Scientist: Which surface of the target does this nanobody cover?

Colleague: It lies across a set of strands and adjoining loops on the KH-like domain of the GTPase Der from Ureaplasma urealyticum serovar 10. All structures and effects here come from computer prediction, and none is confirmed by experiment.

Scientist: The target sequence is RKVATSLLNDVVIKANAFQEPPPFKGGRISISYVVQVQSQIPTFVLKCNNPKFLHFSYARYIENEIRKAFGFDSVPITLYWQDKN

The starting nanobody is EVQLVESGGGTVQPGGSLRLSCEVSGTFFRIDLMGWDRQAPGKQRELVATILSDGGTYYADSVKGRFAISRDKDKNTVYLEMNNLKPEDTAVYYCDVPYKTGPNSPSENSWGQGTQVTVSS

The two are predicted to dock like this:
């Protein structure tokens, strides 16, 4: 199932504004944008400032927000966090 | 450590075609996806195309139907076939290969030097 890219980004931007990422390993994750890759399961690539700043609990939070927004509650989905630079 | 060898850039007329390739070598635990980004003068770097190890793909709307990403399943090599090129495609194209050095390591990124694609009348 494919979702509109603008709606996907609205969801992620609002989720980030609602709950600020915790500092981790010397920085805070900063999400630039998200895209969906066409794959057998819903797969999302999040471009960010540096994947090393991503705490696992924040990754799960963003995943759950995507699940709730687009009805992926009962299916596996995959997120990849990728350095925007 | 990962090394990237990019090739295939050049100057073409509008409507022309180019095929970019990027061979990935070195030491890594896992590569889950490979792709191409581009940066035109005065613009932010944008994701052009991505391919997953399972064959899943993404294309930016500006290139859908004209560009095709593929990979050699036996090698860590990614290709970008660019057809019907337009002046708007003029940019430096970068091979984009996030990789892990261990099973629980965060992804690290290695960028090539980029290859210039120029589409001019």
């Amino acid at each position: 199932r494919k979702v509109a890219t603008s709606l996907l980004n609205d969801v992620v931007i609002k989720a980030n504004a609602f709950q600020e990422p915790p500092p981790f390993k010397g920085g805070r994750i900063s999400i630039s944008y998200v895209v969906q890759v066409q794959s057998q399961i819903p797969t999302f690539v999040l471009k960010c400032n540096n994947p090393k700043f991503l705490h696992f609990s924040y990754a799960r939070y963003i995943e759950n927000e995507i699940r709730k927004a687009f009805g992926f509650d009962s299916v596996p989905i995959t997120l990849y966090w990728q350095d925007k630079n | 450590e990962v090394q990237l060898v990019e090739s295939g850039g050049g100057t073409v007329q509008p409507g022309g075609s180019l095929r970019l390739s990027c061979e990935v070598s070195g030491t890594f635990f896992r590569i889950d996806l490979m792709g191409w980004d581009r940066q035109a003068p005065g613009k932010q770097r944008e994701l052009v195309a991505t391919i997953l190890s399972d064959g899943g793909t993404y294309y930016a709307d500006s290139v859908k139907g004209r560009f095709a990403i593929s990979r050699d399943k036996d090698k860590n090599t990614v290709y970008l076939e660019m057809n019907n090129l337009k002046p708007e495609d003029t940019a430096v194209y970068y091979c984009d290969v996030p990789y892990k050095t261990g099973p629980n390591s965060p992804s690290e990124n290695s960028w090539g030097q980029g290859t210039q694609v120029t589409v001019s009348s």

Numbering runs sequentially along each chain, without an antibody scheme. In the binder's CDR2, Asp54 hydrogen-bonds to the target's Ser39. What does D54L do?

Colleague: Computed binding goes down, and the complex cannot be modelled with confidence. Leucine has no side-chain group to accept the serine's hydrogen bond, which may explain the loss. The starting design remains the baseline, the best so far.

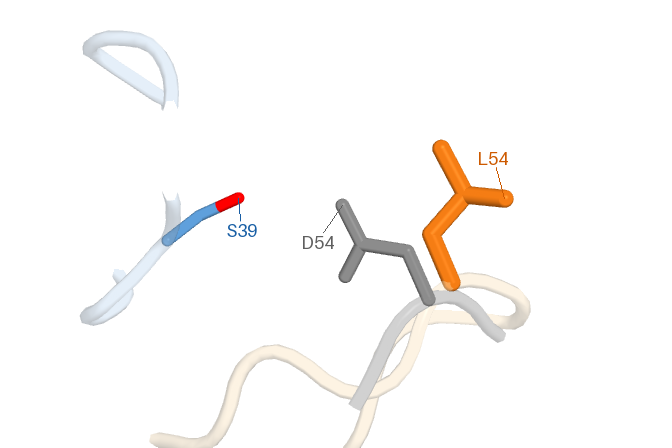
D54L is shown near the target's Ser39, with the old side chain gray, the new one orange and target residues blue. Here and below, any dashes link polar atoms that lie close in one sampled model; the text counts only contacts that most of the models share.

Scientist: The binder's Asn109, in CDR3, rests against the target's Asp83. How does N109D fare?

Colleague: It is predicted to strengthen binding and becomes the baseline. Asp109 itself makes no consistent contact. Elsewhere, the binder's Asp32 gains a hydrogen bond to target Tyr80, Pro98 packs against that ring, and Thr50 meets target Val37, while contacts with target Lys47 and Lys52 are lost. The benefit may come from an indirect shift in fit.

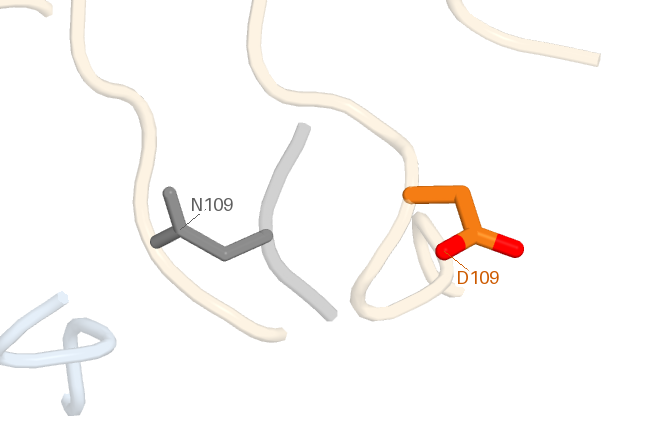
N109D is shown with the old binder laid onto the new pose and no target residue near enough to draw.

Scientist: Leu52 in CDR2 nestles against the target's Val37, Thr43 and Tyr80. What about L52S?

Colleague: That is expected to reduce affinity, and no reliable pose emerges. Serine is probably too small and polar to fill this largely hydrophobic patch. Leucine stays.

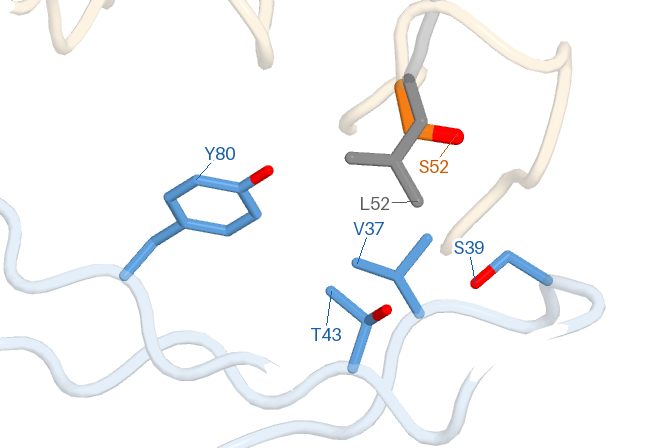
L52S is shown with the target's Val37, Ser39, Thr43 and Tyr80.

Scientist: Gly56, in the same loop, only grazes the target's Val37 and Gln38. What happens with G56S?

Colleague: Computed binding goes down sharply, and the binder's placement becomes uncertain. Such light contacts do not explain it, but glycine may permit a backbone turn or a close approach that a side chain hinders. The baseline keeps glycine.

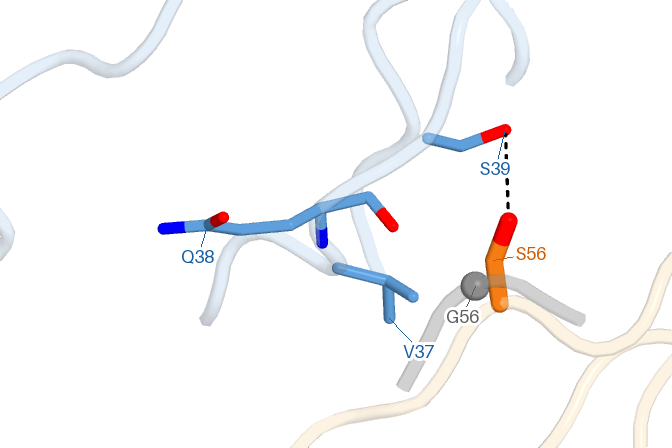
G56S is shown with the target's Val37, Gln38 and Ser39.

Scientist: Back at binder Asp54, with its hydrogen bond to target Ser39, what does D54T give?

Colleague: It is predicted to weaken binding and is dropped. Thr54 finds no lasting partner, the binder's Asp32 loses its bond to target Tyr80, and Thr50 leaves target Val37. Since neither leucine nor polar threonine can stand in, aspartate's particular shape or charge seems to matter.

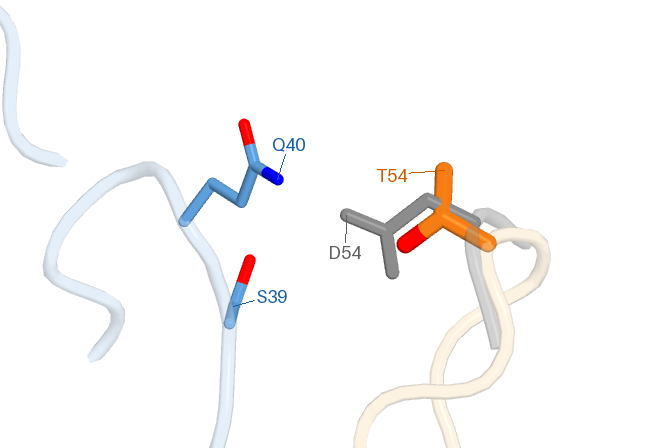
D54T is shown with the target's Ser39 and Gln40.

Scientist: Asp96 in CDR3 forms a salt bridge with the target's Lys47 and lies against its Gln82. What is the effect of D96T?

Colleague: Computed binding goes up, making this the baseline. Thr96 merely brushes Gln82. The binder's Leu47 now packs against target Lys47, while Thr50 loses target Val37. The binder's Asp37 also pairs with that lysine in the starting design, so a second carboxylate may not repay the cost of shedding its water.

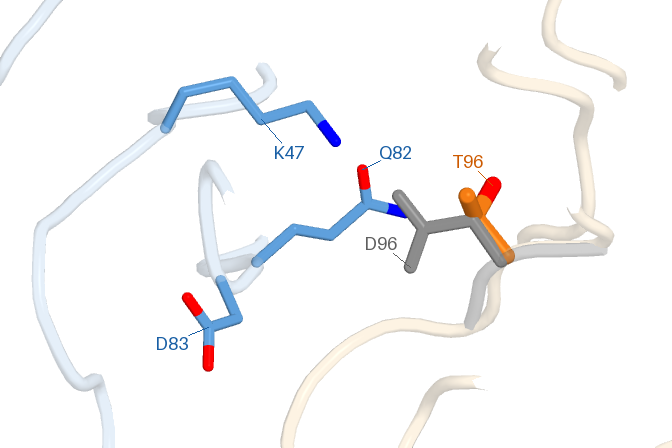
D96T is shown with the target's Lys47, Gln82 and Asp83.

Scientist: Pro98 in CDR3 sits against the target's Tyr80. How does P98K compare?

Colleague: Predicted binding is about the same, so proline stays. Lys98 packs against target Tyr80 and Gln82 and hydrogen-bonds to the Trp81 backbone, and binder Asp109 reaches target Gln82 and Asp83. However, the binder loses hydrogen bonds from Asp32 to target Tyr80 and from Arg45 to target Asn85, and its Lys64 approaches the like-charged target Lys2. Gains and losses appear to cancel.

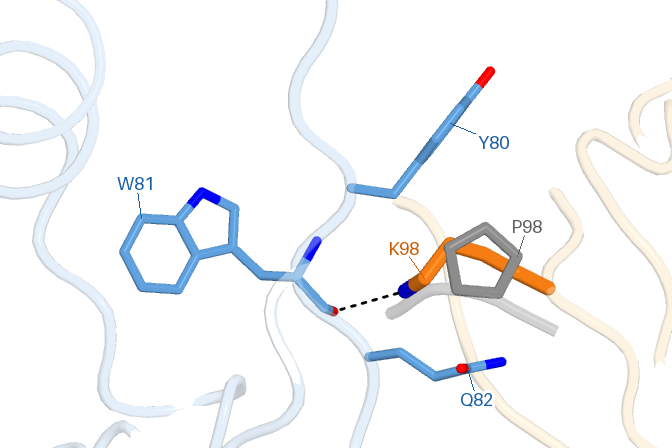
P98K is shown with the target's Tyr80, Trp81 and Gln82.

Scientist: Asp32 in CDR1 both touches and hydrogen-bonds to the target's Tyr80. What comes of D32F?

Colleague: A large drop in affinity is expected, with no trustworthy model of the complex. Phenylalanine cannot make the hydrogen bond, and its ring may crowd the tyrosine. Aspartate is retained.

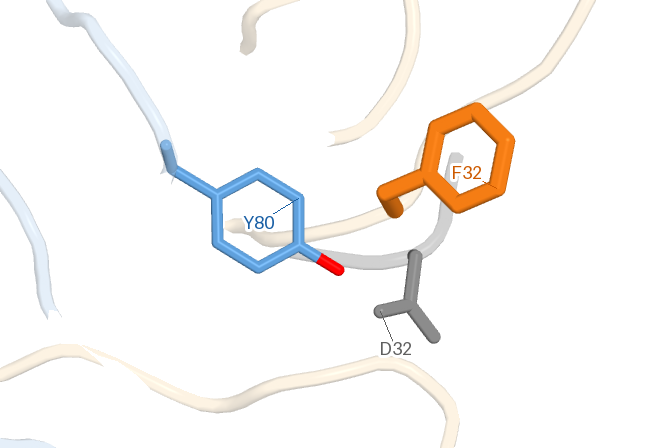
D32F is shown with the target's Tyr80.

Scientist: Binder Gly56 still skims the target's Val37 and Gln38. What does G56S do on the present baseline, which carries Thr96?

Colleague: It is again predicted to weaken binding greatly, and the pose is again unresolved. The difficulty seems local to CDR2, since it persists in both backgrounds.

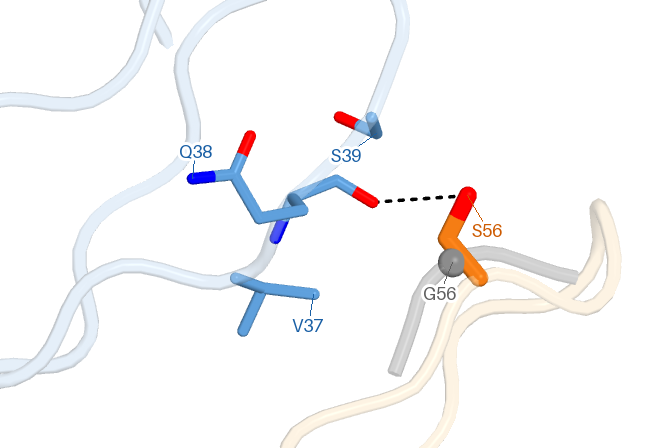
G56S on this baseline is shown with the target's Val37, Gln38 and Ser39.

Scientist: And G56Q, placing a longer side chain at that lightly touching position?

Colleague: Computed binding goes down steeply here too, without a dependable pose. A short and a long polar side chain both fare badly, which suggests a need for glycine's flexibility or tiny size. Gly56 stays.

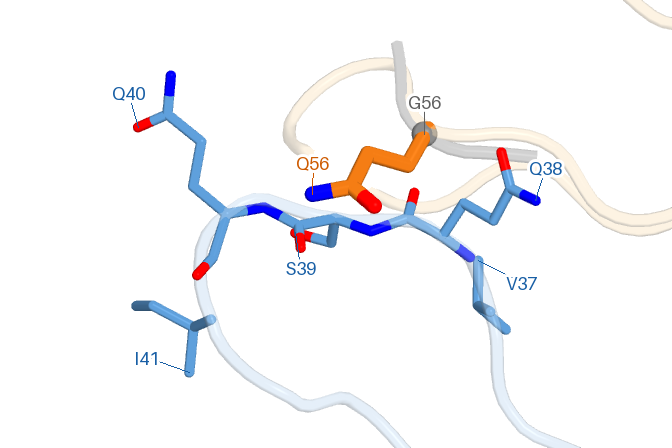
G56Q, laid onto the earlier design's pose, is shown with the target's Val37, Gln38, Ser39, Gln40 and Ile41.

Scientist: Returning to binder Pro98 and its contact with target Tyr80, what about P98R?

Colleague: It is expected to reduce affinity substantially and is set aside. Like lysine, arginine bonds to the target's Trp81 backbone and costs the hydrogen bonds from binder Asp32 and Arg45. Unlike lysine, it packs against neither Tyr80 nor Gln82, and Arg45 also stops packing against target Asn85. Poor fit of the broad guanidinium group is a likelier cause than positive charge alone.

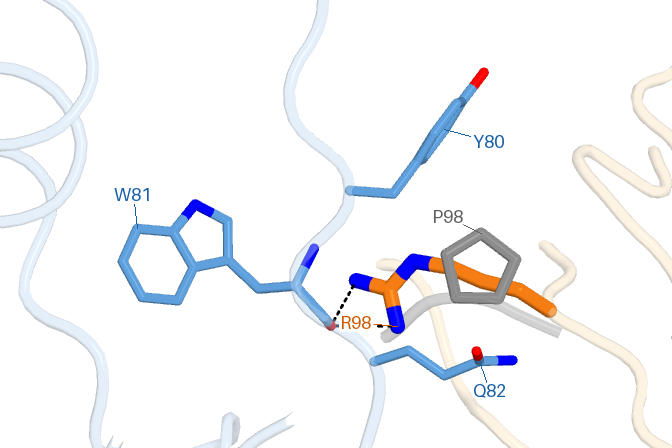
P98R is shown with the target's Tyr80, Trp81 and Gln82.

Scientist: What if D32I replaces the binder aspartate that touches and bonds to target Tyr80?

Colleague: Computed binding goes down a long way, and the binder cannot be placed reliably. Isoleucine is smaller than phenylalanine but still nonpolar and branched, so it may suit this spot no better. The baseline is unchanged.

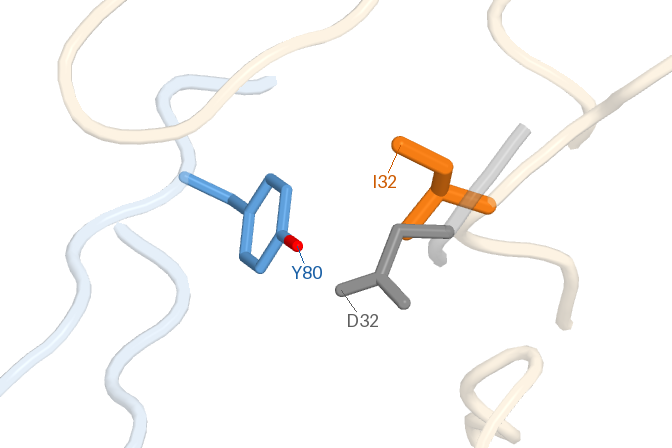
D32I is shown with the target's Tyr80.

Scientist: And D32Y, offering a ring and a hydroxyl in place of that same contact and hydrogen bond?

Colleague: This variant is predicted to weaken binding severely, so Asp32 stays. Tyr32 does lie against target Tyr80, but makes no hydrogen bond. Binder Asp109 gains contact with target Asp83, while Arg45 loses its bond to target Asn85. Together, these substitutions suggest that position 32 needs a compact polar or acidic side chain.

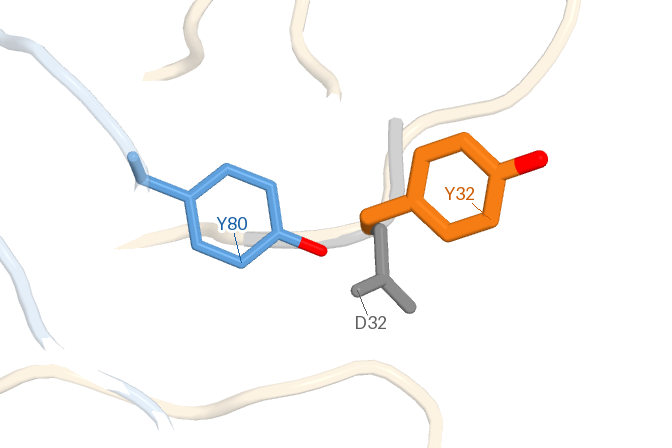
D32Y is shown with the target's Tyr80.

Scientist: Ser107 in CDR3 has no regular contact with the target. What does S107K do?

Colleague: Computed binding holds roughly level, and serine is kept. Lys107 finds no stable partner either, so it probably points into solvent in this pose.

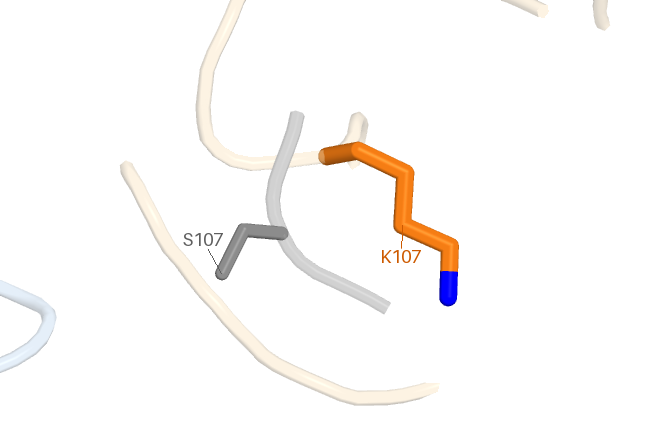
S107K is shown with the old binder laid onto the new pose and no target residue near enough to draw.

Scientist: Tyr99 in CDR3 lies against the target's Pro51 and Lys52 and makes a backbone-to-backbone hydrogen bond with its Trp81. How does Y99W fare?

Colleague: Expected affinity is essentially unchanged, so tyrosine remains. Trp99 preserves all those contacts, while binder Thr50 regains target Val37 and binder Lys64 nears the like-charged target Lys2. Either aromatic ring seems adequate, and the backbone bond needs no particular side chain.

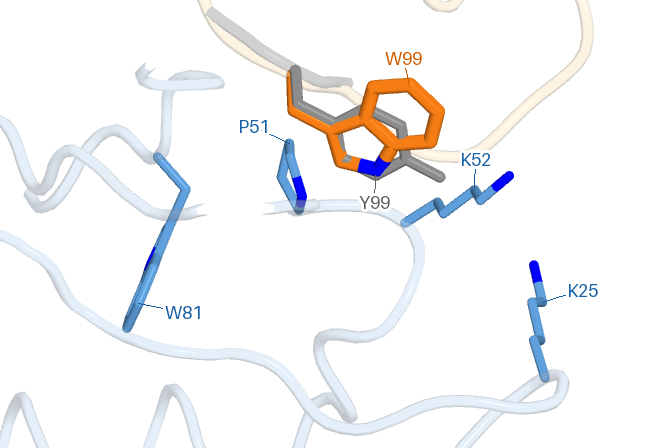
Y99W is shown with the target's Lys25, Pro51, Lys52 and Trp81.

Scientist: Binder Thr96 makes only glancing contact with target Gln82. What happens with T96S?

Colleague: It is expected to enhance affinity and becomes the baseline. Ser96 hydrogen-bonds to Gln82, perhaps because removing the methyl group frees the hydroxyl to turn. The binder's Pro98, Tyr99 and Lys100 gain packing against target Gln82, Trp81 and Thr78, respectively, although binder Asp32 loses packing against target Tyr80 and Tyr99 leaves target Lys52.

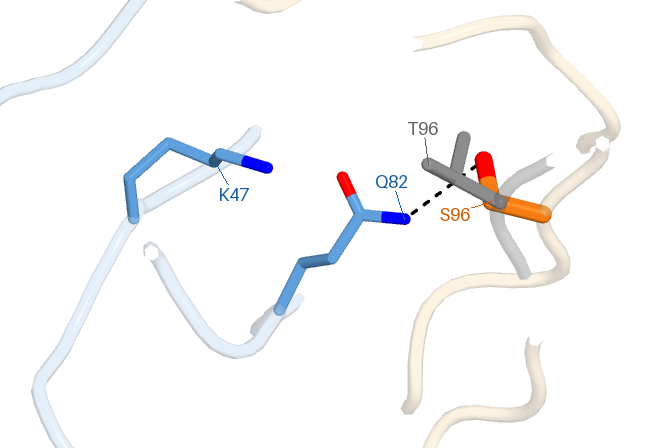
T96S is shown with the target's Lys47 and Gln82.

Scientist: Binder Pro98 now touches both Tyr80 and Gln82 of the target. What does P98N give?

Colleague: Computed binding goes up, and the substitution is carried forward. Asn98 stays against Tyr80 and hydrogen-bonds to both Gln82 and the Trp81 backbone. Binder Asp32 packs against Tyr80 again, and Leu47 trades target Val35 for Tyr33, while Tyr99 loses target Pro51 and its bond to Trp81. Lysine and arginine also reach the Trp81 backbone, so asparagine's advantage may lie in its compactness and the extra bond to Gln82, though it is tried only alongside Ser96.

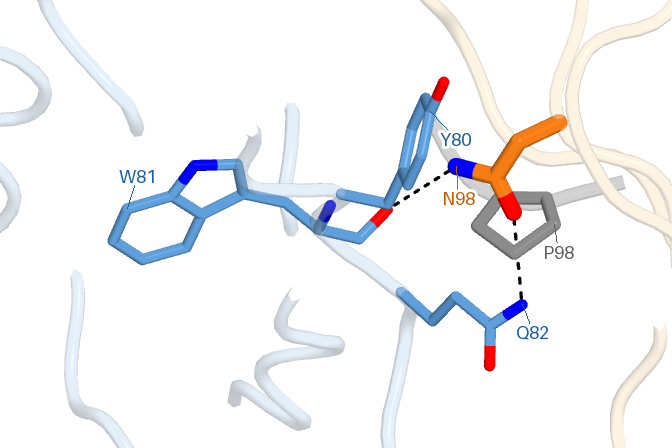
P98N is shown with the target's Tyr80, Trp81 and Gln82.

Scientist: Which design comes out best overall?

Colleague: The one combining N109D, D96S (reached through threonine) and P98N, all in CDR3. Its predicted binding is far stronger than the starting design's, and its interface is modelled with confidence.

Its sequence is EVQLVESGGGTVQPGGSLRLSCEVSGTFFRIDLMGWDRQAPGKQRELVATILSDGGTYYADSVKGRFAISRDKDKNTVYLEMNNLKPEDTAVYYCSVNYKTGPNSPSEDSWGQGTQVTVSS

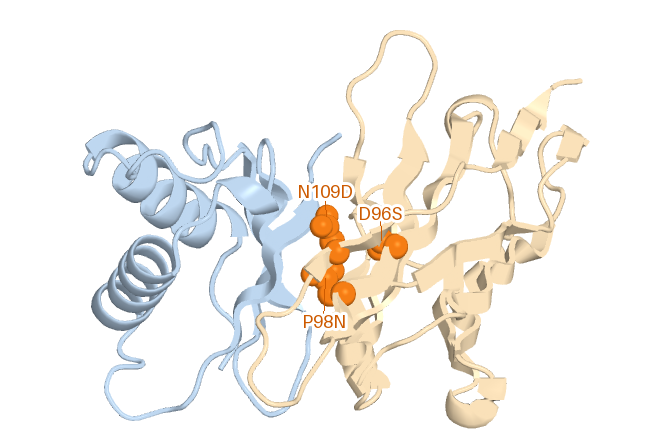
The final complex is shown with the target pale blue, the binder pale orange and the side chains that differ from the start as orange spheres.

Scientist: So what does this target want from a binder?

Colleague: The predictions favor hydrophobic cover for the target's Val37, Thr43 and Tyr80, supplied by binder Leu52, with Leu33 and Tyr58 alongside. They favor keeping binder Asp32 beside target Tyr80, Asp54 at target Ser39, and glycine at 56. Around target Trp81 and Gln82, they prefer small, neutral hydrogen-bonding residues, Ser96 and Asn98. They also favor Asp109, which in the final model touches Gln82 and bonds to the target's Asp83 backbone.

The binder's framework contributes too, with Asp37 pairing with target Lys47, Leu47 against target Tyr33, and Arg45 at target Asn85, though no variant probes those positions. Binder position 99 accepts either tyrosine or tryptophan, and 107 tolerates lysine. The predictions argue against bulky or hydrophobic residues at 32, serine at 52, leucine or threonine at 54, adding a side chain at 56, and arginine at 98.